Biochemist: The target is a surface-adhesin protein E-like domain-containing protein from Nitrosomonadaceae.

Target sequence: MRKIVLMILLTLVNSNAVAEWTQVGSKNQETDLTLYVDYETIQKKDDNARMWSLVDFETMQEEKTEPFSAKTHHEYECKNEKIKQLFYSLYNESMGGGTMTYSNSDAHEWASVLHKSQDEVLLKIACGKQI

Starting minibinder: MAKIRLPIDLSEKDLKKAIKRFKRILKVIKKSNQNSSFPKFDPAFINMLKQVLDDLERELRRMLRRRR

Structure prediction before any mutation:
Amino acid sequence: MRKIVLMILLTLVNSNAVAEWTQVGSKNQETDLTLYVDYETIQKKDDNARMWSLVDFETMQEEKTEPFSAKTHHEYECKNEKIKQLFYSLYNESMGGGTMTYSNSDAHEWASVLHKSQDEVLLKIACGKQI
Amino acid sequence: MAKIRLPIDLSEKDLKKAIKRFKRILKVIKKSNQNSSFPKFDPAFINMLKQVLDDLERELRRMLRRRR
Repeated sequence: MRKIVLMILLTLVNSNAVAEWTQVGSKNQETDLTLYVDYETIQKKDDNARMWSLVDFETMQEEKTEPFSAKTHHEYECKNEKIKQLFYSLYNESMGGGTMTYSNSDAHEWASVLHKSQDEVLLKIACGKQI
Repeated sequence: MAKIRLPIDLSEKDLKKAIKRFKRILKVIKKSNQNSSFPKFDPAFINMLKQVLDDLERELRRMLRRRR
């Protein structure tokens, strides 16, 4: 009885887990943001790569606010170190959970990836470069 | 092909809370970018958050106008 209930609860939790998200670097202590990538979504073609990433926002205690997360799909030009945002969506729970509350797939221009930026980290991962 | 989805009907209270949250996040991100100890947030990411904030503020104004 107790073991059966525990296995059901563990199965439900595992079924809802975001197993494909891998944390990149440390949590940003000033913003309480954590960056994740999904290595299974990396698609390479010629000099370009595509990859999904996620930013997870922790809530401030004063507000009792809900967790919040953002998924972004990017394309990278690996040699020229450029990035283009293809799509983003916002969720009202952590780790891309809950309901999509906003999305945007407007065309965006290619931009240079800045040194010491989060996009530089993402480009290196998507393009298979040494971090 | 472009798909834009506005926030689902939020209460006035929830809209105000979301607006306050995004304003705080943007303020902290700008402060973090002045500190070279952390990887900088790119302009595209900041602009995405500004777009969401603008949409939330428009929805709040629409809701308040409708109640009047």

Structural biologist: Every structure and outcome here comes from computational prediction of the interface, and none is confirmed by experiment.

Biochemist: What does p.Phe38Arg do to the binder?

Structural biologist: The mutant ranks worse. Loop residue Phe38 rests against target Asn28, and with arginine there is no reliable predicted pose. A flexible, charged chain may be a poor substitute for the ring. The starting sequence remains the working design.

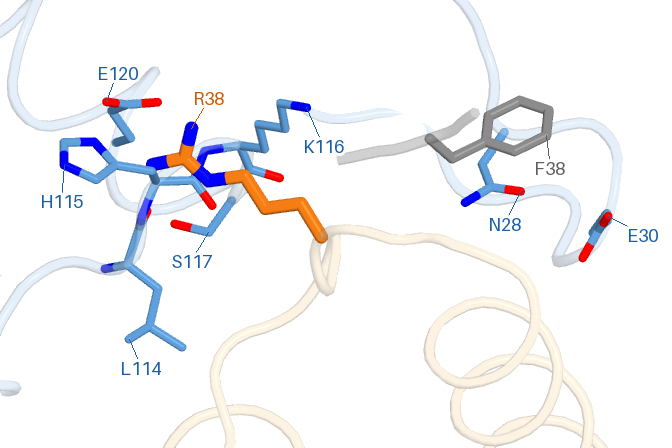
p.Phe38Arg overlaid on the earlier pose, with the old side chain gray, the new one orange and target residues, including Asn28 and Lys116, blue. Dashes in these pictures mark polar contacts in a single prediction; only those that persist from model to model count as bonds in the text.

Biochemist: And p.Asp42Lys, in the same loop?

Structural biologist: It ranks far worse and is dropped. Asp42 lies near the like charge of target Asp119, but also hydrogen-bonds to that residue's backbone. Lysine cannot accept such a bond, which may explain why the binder's placement becomes uncertain despite the complementary charge.

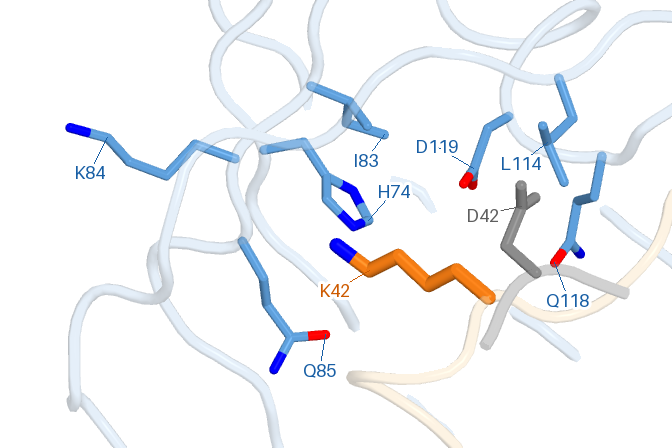
p.Asp42Lys with target Leu114, Gln118 and Asp119.

Biochemist: How about p.Pro7Asp?

Structural biologist: That ranks worse, so proline stays. Loop residue Pro7 only grazes target Thr101 and Tyr102, and the mutant has no dependable pose. Such light contacts do not explain the loss.

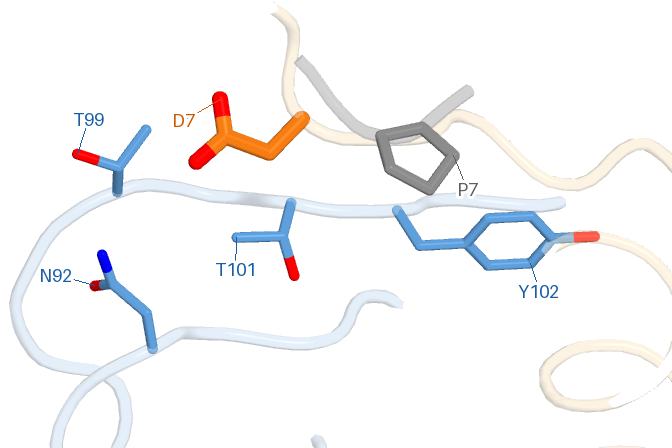
p.Pro7Asp overlaid on the earlier pose, near target Thr101 and Tyr102.

Biochemist: What if p.Lys17Arg, p.Ile25Thr, p.Phe38Leu and p.Phe41Leu come together?

Structural biologist: They rank worse and are left behind. Lys17 has no steady contact, but Ile25 in the first helix meets target Phe57, Phe38 meets target Asn28, and loop residue Phe41 meets target Leu33 and Gln118. The mutant cannot be placed reliably. Reduced packing is plausible, though no replacement is isolated.

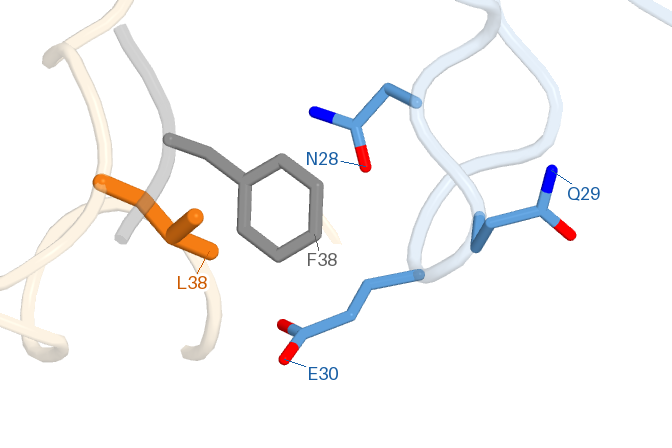
p.Phe38Leu overlaid on the earlier pose, near target Asn28, Gln29 and Glu30.

Biochemist: And p.Pro7Lys, p.Ile29Leu, p.Asn35Leu and p.Asp55Gly?

Structural biologist: The ranking is about level, so the working design stands. The binder adopts a different pose, and position 35 in the first helix trades a hydrogen bond with target Glu30 for packing against target Thr31. The other replaced positions lack steady contacts before and after.

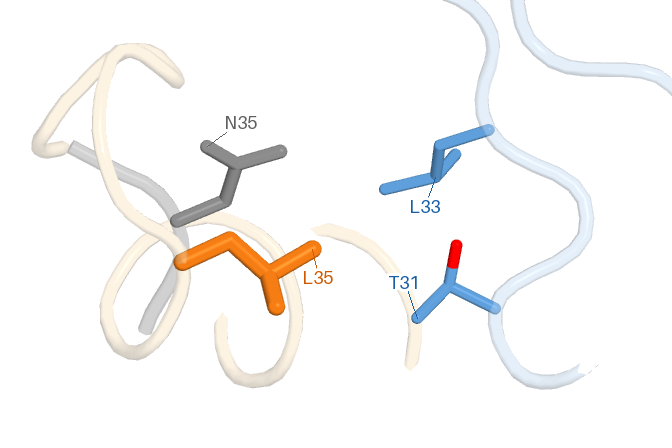
p.Asn35Leu near target Thr31 and Leu33, with the old binder overlaid on the new pose.

Biochemist: What happens with p.Leu56Trp?

Structural biologist: It ranks far better and becomes the working design. Leu56 in the second helix has no consistent partner, whereas tryptophan reaches target Leu90. Its broad ring probably covers hydrophobic surface that leucine leaves open. Binder Arg21 also gains packing against target Phe68.

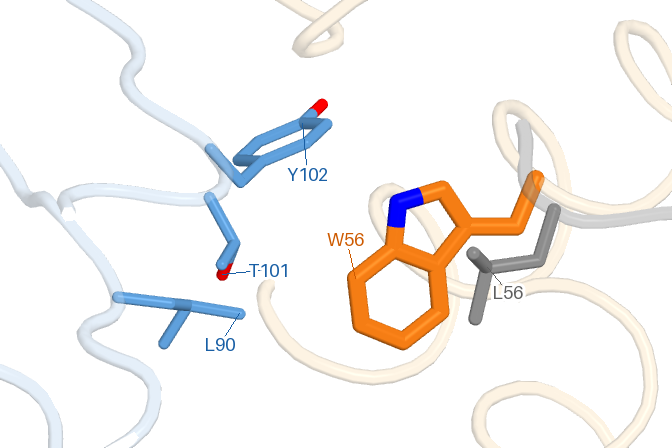
p.Leu56Trp with target Leu90, Thr101 and Tyr102.

Biochemist: How do p.Lys20Asn and p.Arg24Met fare in the first helix?

Structural biologist: They rank about the same and are not kept. Position 20 makes no steady contact either way. Arg24's hydrogen bond to target Gln61 and salt bridge with target Glu62 give way to methionine packing on target Met60. The nonpolar contact may offset the polar losses.

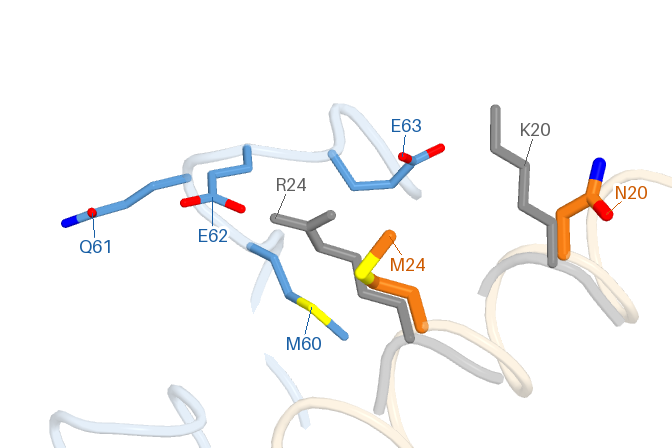
p.Arg24Met and p.Lys20Asn with target Met60, Gln61 and Glu62.

Biochemist: What about p.Arg5Val, p.Arg21Lys, p.Phe38Pro and p.Asp42Ser?

Structural biologist: This mutant ranks worse and is set aside. Positions 5 and 21 keep their contacts. Position 38 leaves target Asn28, Gln29 and Glu30 for Lys116. Ser42 hydrogen-bonds to target Asp119, but lacks aspartate's bonds to that residue's backbone and to target Ser117. Binder Pro39 also loses its packing, so I suspect the loop changes, without being able to separate them.

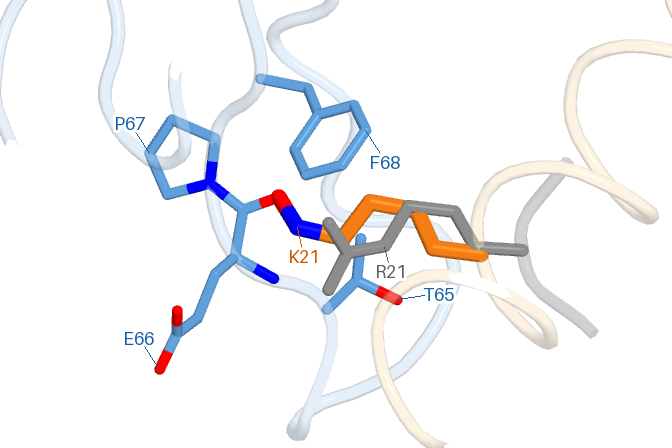
p.Arg21Lys with target Glu66 and Phe68.

Biochemist: And p.Ile25Val alone?

Structural biologist: The rank is essentially unchanged, and isoleucine stays. The shorter valine still meets target Phe57 but no longer reaches Phe68. Binder Ser32 and Phe41 also lose contacts with target Asn28 and Gln118, respectively. A branched hydrophobic group against Phe57 seems sufficient here.

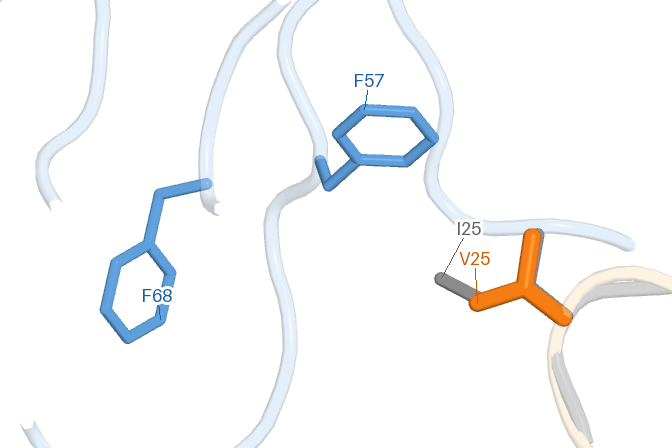
p.Ile25Val with target Phe57 and Phe68.

Biochemist: What comes of p.Lys3Phe, p.Arg21Lys, p.Phe22Lys and p.Phe45His?

Structural biologist: They rank far worse and are discarded. In the working design, Lys3 contacts target Asp106, Arg21 target Glu66 and Phe68, Phe22 target Phe68 and Leu90, and Phe45 target Leu33 and Val55. No trustworthy pose emerges for the mutant. Making helix positions 22 and 45 more polar plausibly spoils hydrophobic packing, though neither is tested alone.

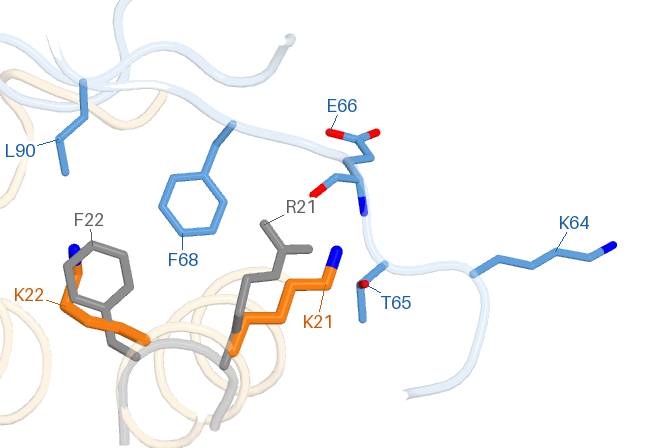
p.Arg21Lys and p.Phe22Lys overlaid on the earlier pose, near target Glu66, Phe68 and Leu90.

Biochemist: How does p.Pro39Ile do?

Structural biologist: It ranks far worse, so proline is retained. Both residues lie against target Ser117 and Gln118, so local contacts do not explain it. Farther off, binder Arg21 loses its bond to target Glu66 and its packing on Phe68, while binder Asn35 gains a bond to target Glu30. Proline's restricted backbone may set the loop's shape.

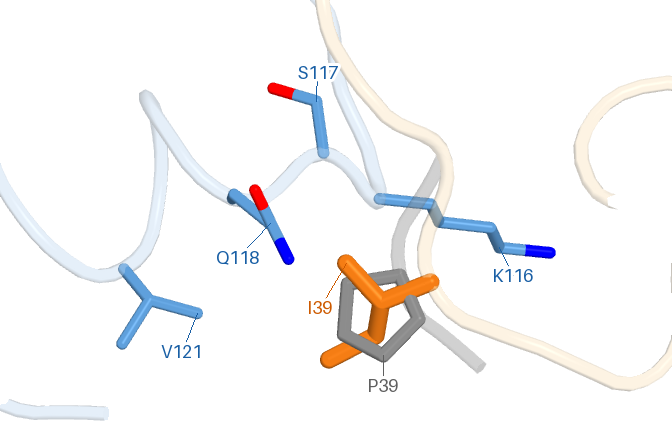
p.Pro39Ile with target Ser117 and Gln118.

Biochemist: And p.Lys3Asn with p.Phe45Tyr?

Structural biologist: The pair ranks better and is carried forward. Position 3 gives up its backbone hydrogen bond and packing with target Asp106 and just brushes Ser105. Phe45's packing on target Leu33 and Val55 becomes light tyrosine contact with Val55, Phe57 and Gln118. Meanwhile, binder Ser32, Asn35 and Ser37 gain hydrogen bonds to target Glu30 as contacts with target Asn28 fall away. The benefit may lie in that rearrangement, and neither replacement can claim it alone.

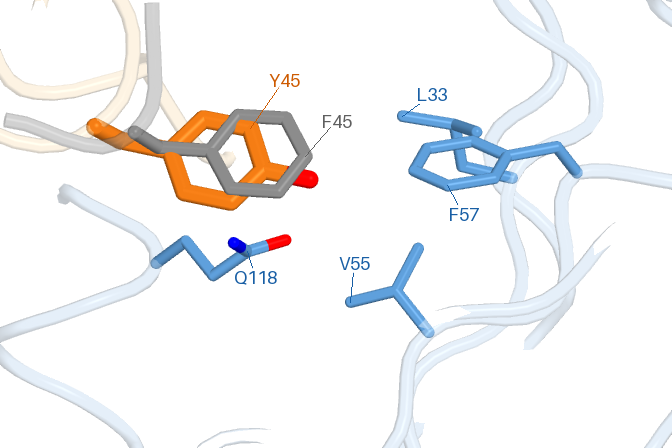
p.Phe45Tyr with target Leu33, Val55, Phe57 and Gln118.

Biochemist: What about its neighbour, p.Ala44Met?

Structural biologist: That ranks far worse and is not adopted. Ala44 in the second helix skims target Ala111, while methionine reaches target Ile83. Binder Asn3 and Pro39 gain contacts, but the hydrogen bonds from Ser32, Asn35 and Ser37 to target Glu30 disappear. The extra bulk may shift how the binder sits.

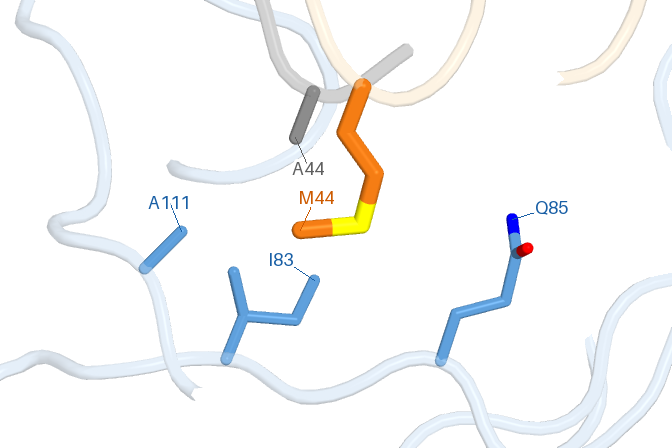
p.Ala44Met with target Ile83, Gln85 and Ala111.

Biochemist: And p.Leu10Thr?

Structural biologist: It ranks about level, leaving the working design as it is. This loop position loses a faint contact with target Thr101. Elsewhere, gains at binder Asn3 accompany losses at Ser32, Phe38 and Lys40, and these may roughly cancel.

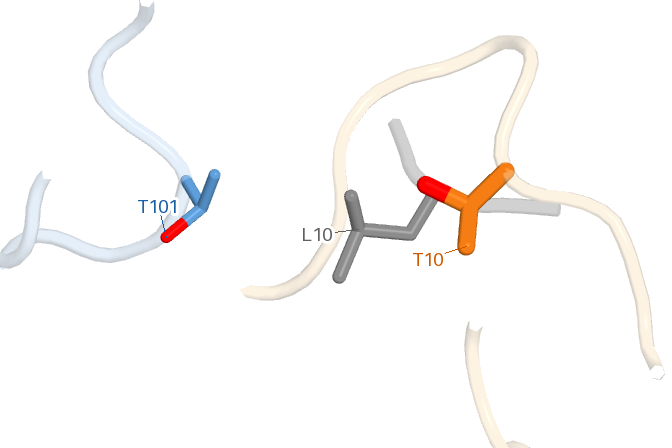
p.Leu10Thr with target Thr101.

Biochemist: What do p.Ile4Ala, p.Pro7Asp, p.Phe41Tyr and p.Gln51Glu do together?

Structural biologist: They rank better, and all enter the working design. Tyr41 keeps the ring's packing against target Thr31, Leu33 and Gln118 and adds hydrogen bonds to Asn28 and Thr31. In the second helix, Gln51's glancing contacts become Glu51 hydrogen bonds to target Tyr88 and His108. Ala4 loses packing on target Asp106, and Asp7 just reaches target Thr101.

The new hydroxyl and carboxylate seem well matched to their polar partners, but the credit belongs to the set. Since p.Pro7Asp alone ranks worse in the starting design, its cost may be outweighed here or depend on context.

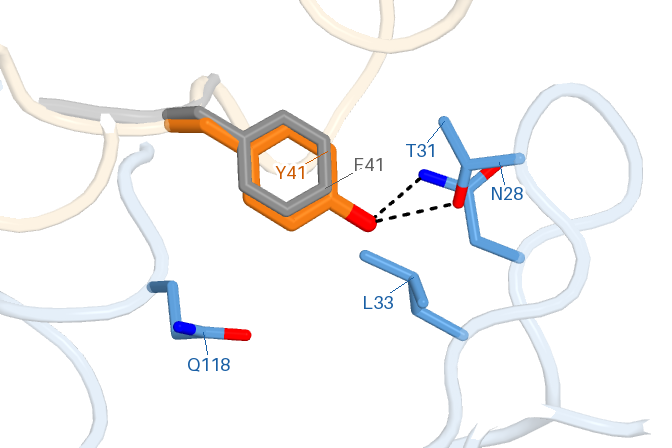
p.Phe41Tyr with target Asn28, Thr31, Leu33 and Gln118.

Biochemist: How about p.Lys20Arg, p.Arg21Tyr, p.Ile25Met and p.Val52Ile?

Structural biologist: The mutant ranks far worse and is dropped. Beforehand, Lys20 has no steady partner and Arg21 only light contacts, while Ile25 sits on target Phe57 and Val52 on target Tyr88, Leu90 and Tyr102. Longer or bulkier side chains might crowd this face, but the new pose is too uncertain to tell.

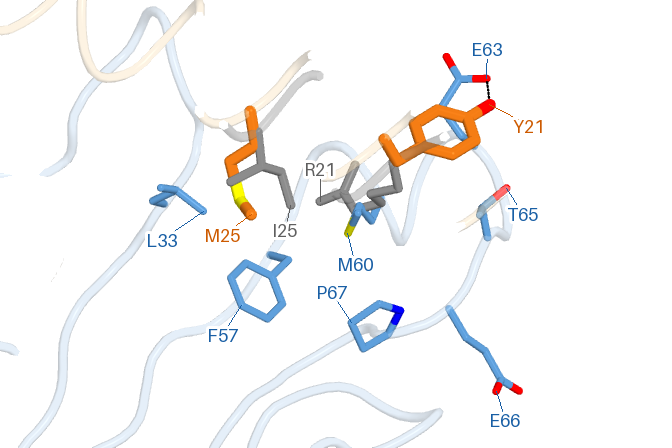
p.Arg21Tyr and p.Ile25Met with target Phe57, Met60 and Glu66.

Biochemist: And p.Arg5Glu, p.Ile8Val, p.Arg24Leu and p.Asn35Met?

Structural biologist: These also rank far worse, and none is kept. Arg5 pairs backbone to backbone with target Ser103, and Arg24 hydrogen-bonds to target Gln61. Ile8 and Asn35 merely brush target Thr101 and Glu30, respectively. The mutant has no settled placement, and the cause is unclear, since earlier mutants tolerate nonpolar residues at 24 and 35.

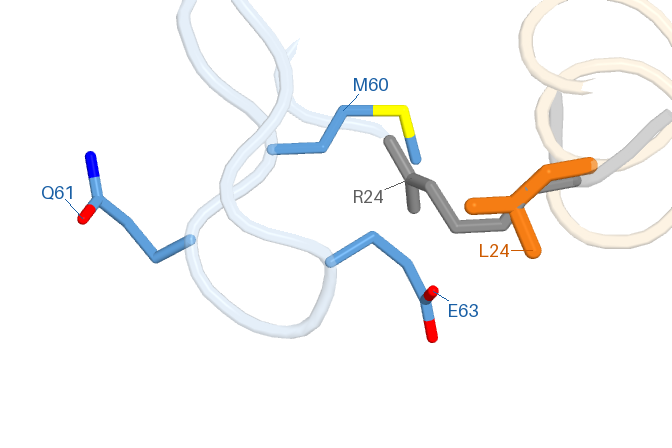
p.Arg24Leu with target Met60, Gln61 and Glu63.

Biochemist: What happens with p.Met1Phe, p.Arg21Tyr, p.Pro43Ser and p.Glu51Asn?

Structural biologist: The set ranks far worse, so the working design holds. Met1 and Arg21 touch the target only lightly, whereas Pro43 lies against target Leu114 and Glu51 bonds to target Tyr88 and His108. The mutant's pose is unreliable. Serine may lose packing and asparagine may fall short, but Tyr21, shared with another far worse mutant, is also suspect.

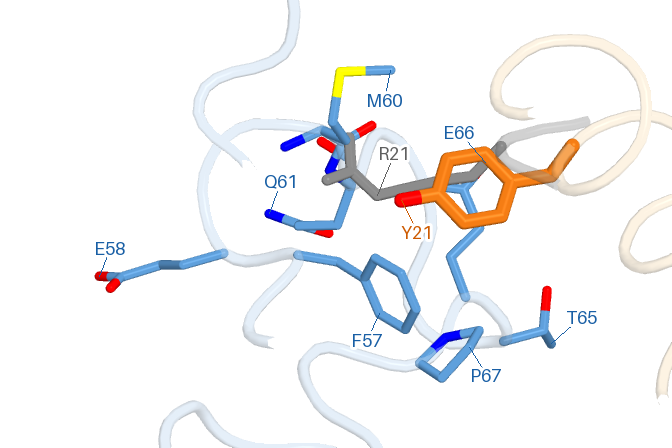
p.Arg21Tyr with target Phe57, Thr65, Glu66 and Pro67.

Biochemist: Which design is best overall?

Structural biologist: The one carrying p.Lys3Asn, p.Ile4Ala, p.Pro7Asp, p.Phe41Tyr, p.Phe45Tyr, p.Gln51Glu and p.Leu56Trp. It ranks far better than the start, with a confidently predicted interface.

Final sequence: MANARLDIDLSEKDLKKAIKRFKRILKVIKKSNQNSSFPKYDPAYINMLKEVLDDWERELRRMLRRRR

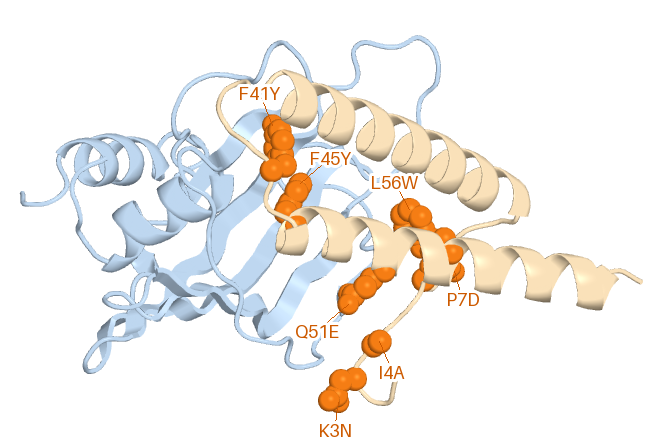
The whole final complex, with the target pale blue, the binder pale orange and side chains that differ from the start as orange spheres.

Biochemist: So what does this target want from a binder?

Structural biologist: The predictions favor hydrophobic cover for the target's strands. Binder Phe22, Met48, Val52 and Trp56 cover the patch formed by target Tyr88, Leu90 and Tyr102, and the large aromatic at 56 is the only gain traced to a single replacement. Target Phe57 suits isoleucine or valine at binder position 25, and target Val55 an aromatic ring at 45.

Around that packing, they favor well-placed polar groups: binder Tyr41 toward target Asn28 and Thr31, Glu51 toward target Tyr88 and His108, and Ser32 and Ser37 toward target Glu30. The binder's central loop does best with Phe38, Pro39 and Asp42 following the target from Leu114 to Val121, while binder Lys40 pairs its backbone with target Lys116 and Gln118.

They disfavor a positive charge at 38 or 42, isoleucine for the proline at 39, methionine's bulk at 44 and, less certainly, lysine at 22 or histidine at 45. Before reversing a charge that looks misplaced, check what hydrogen bonds it makes, and weigh any new contact against what the rest of the interface loses.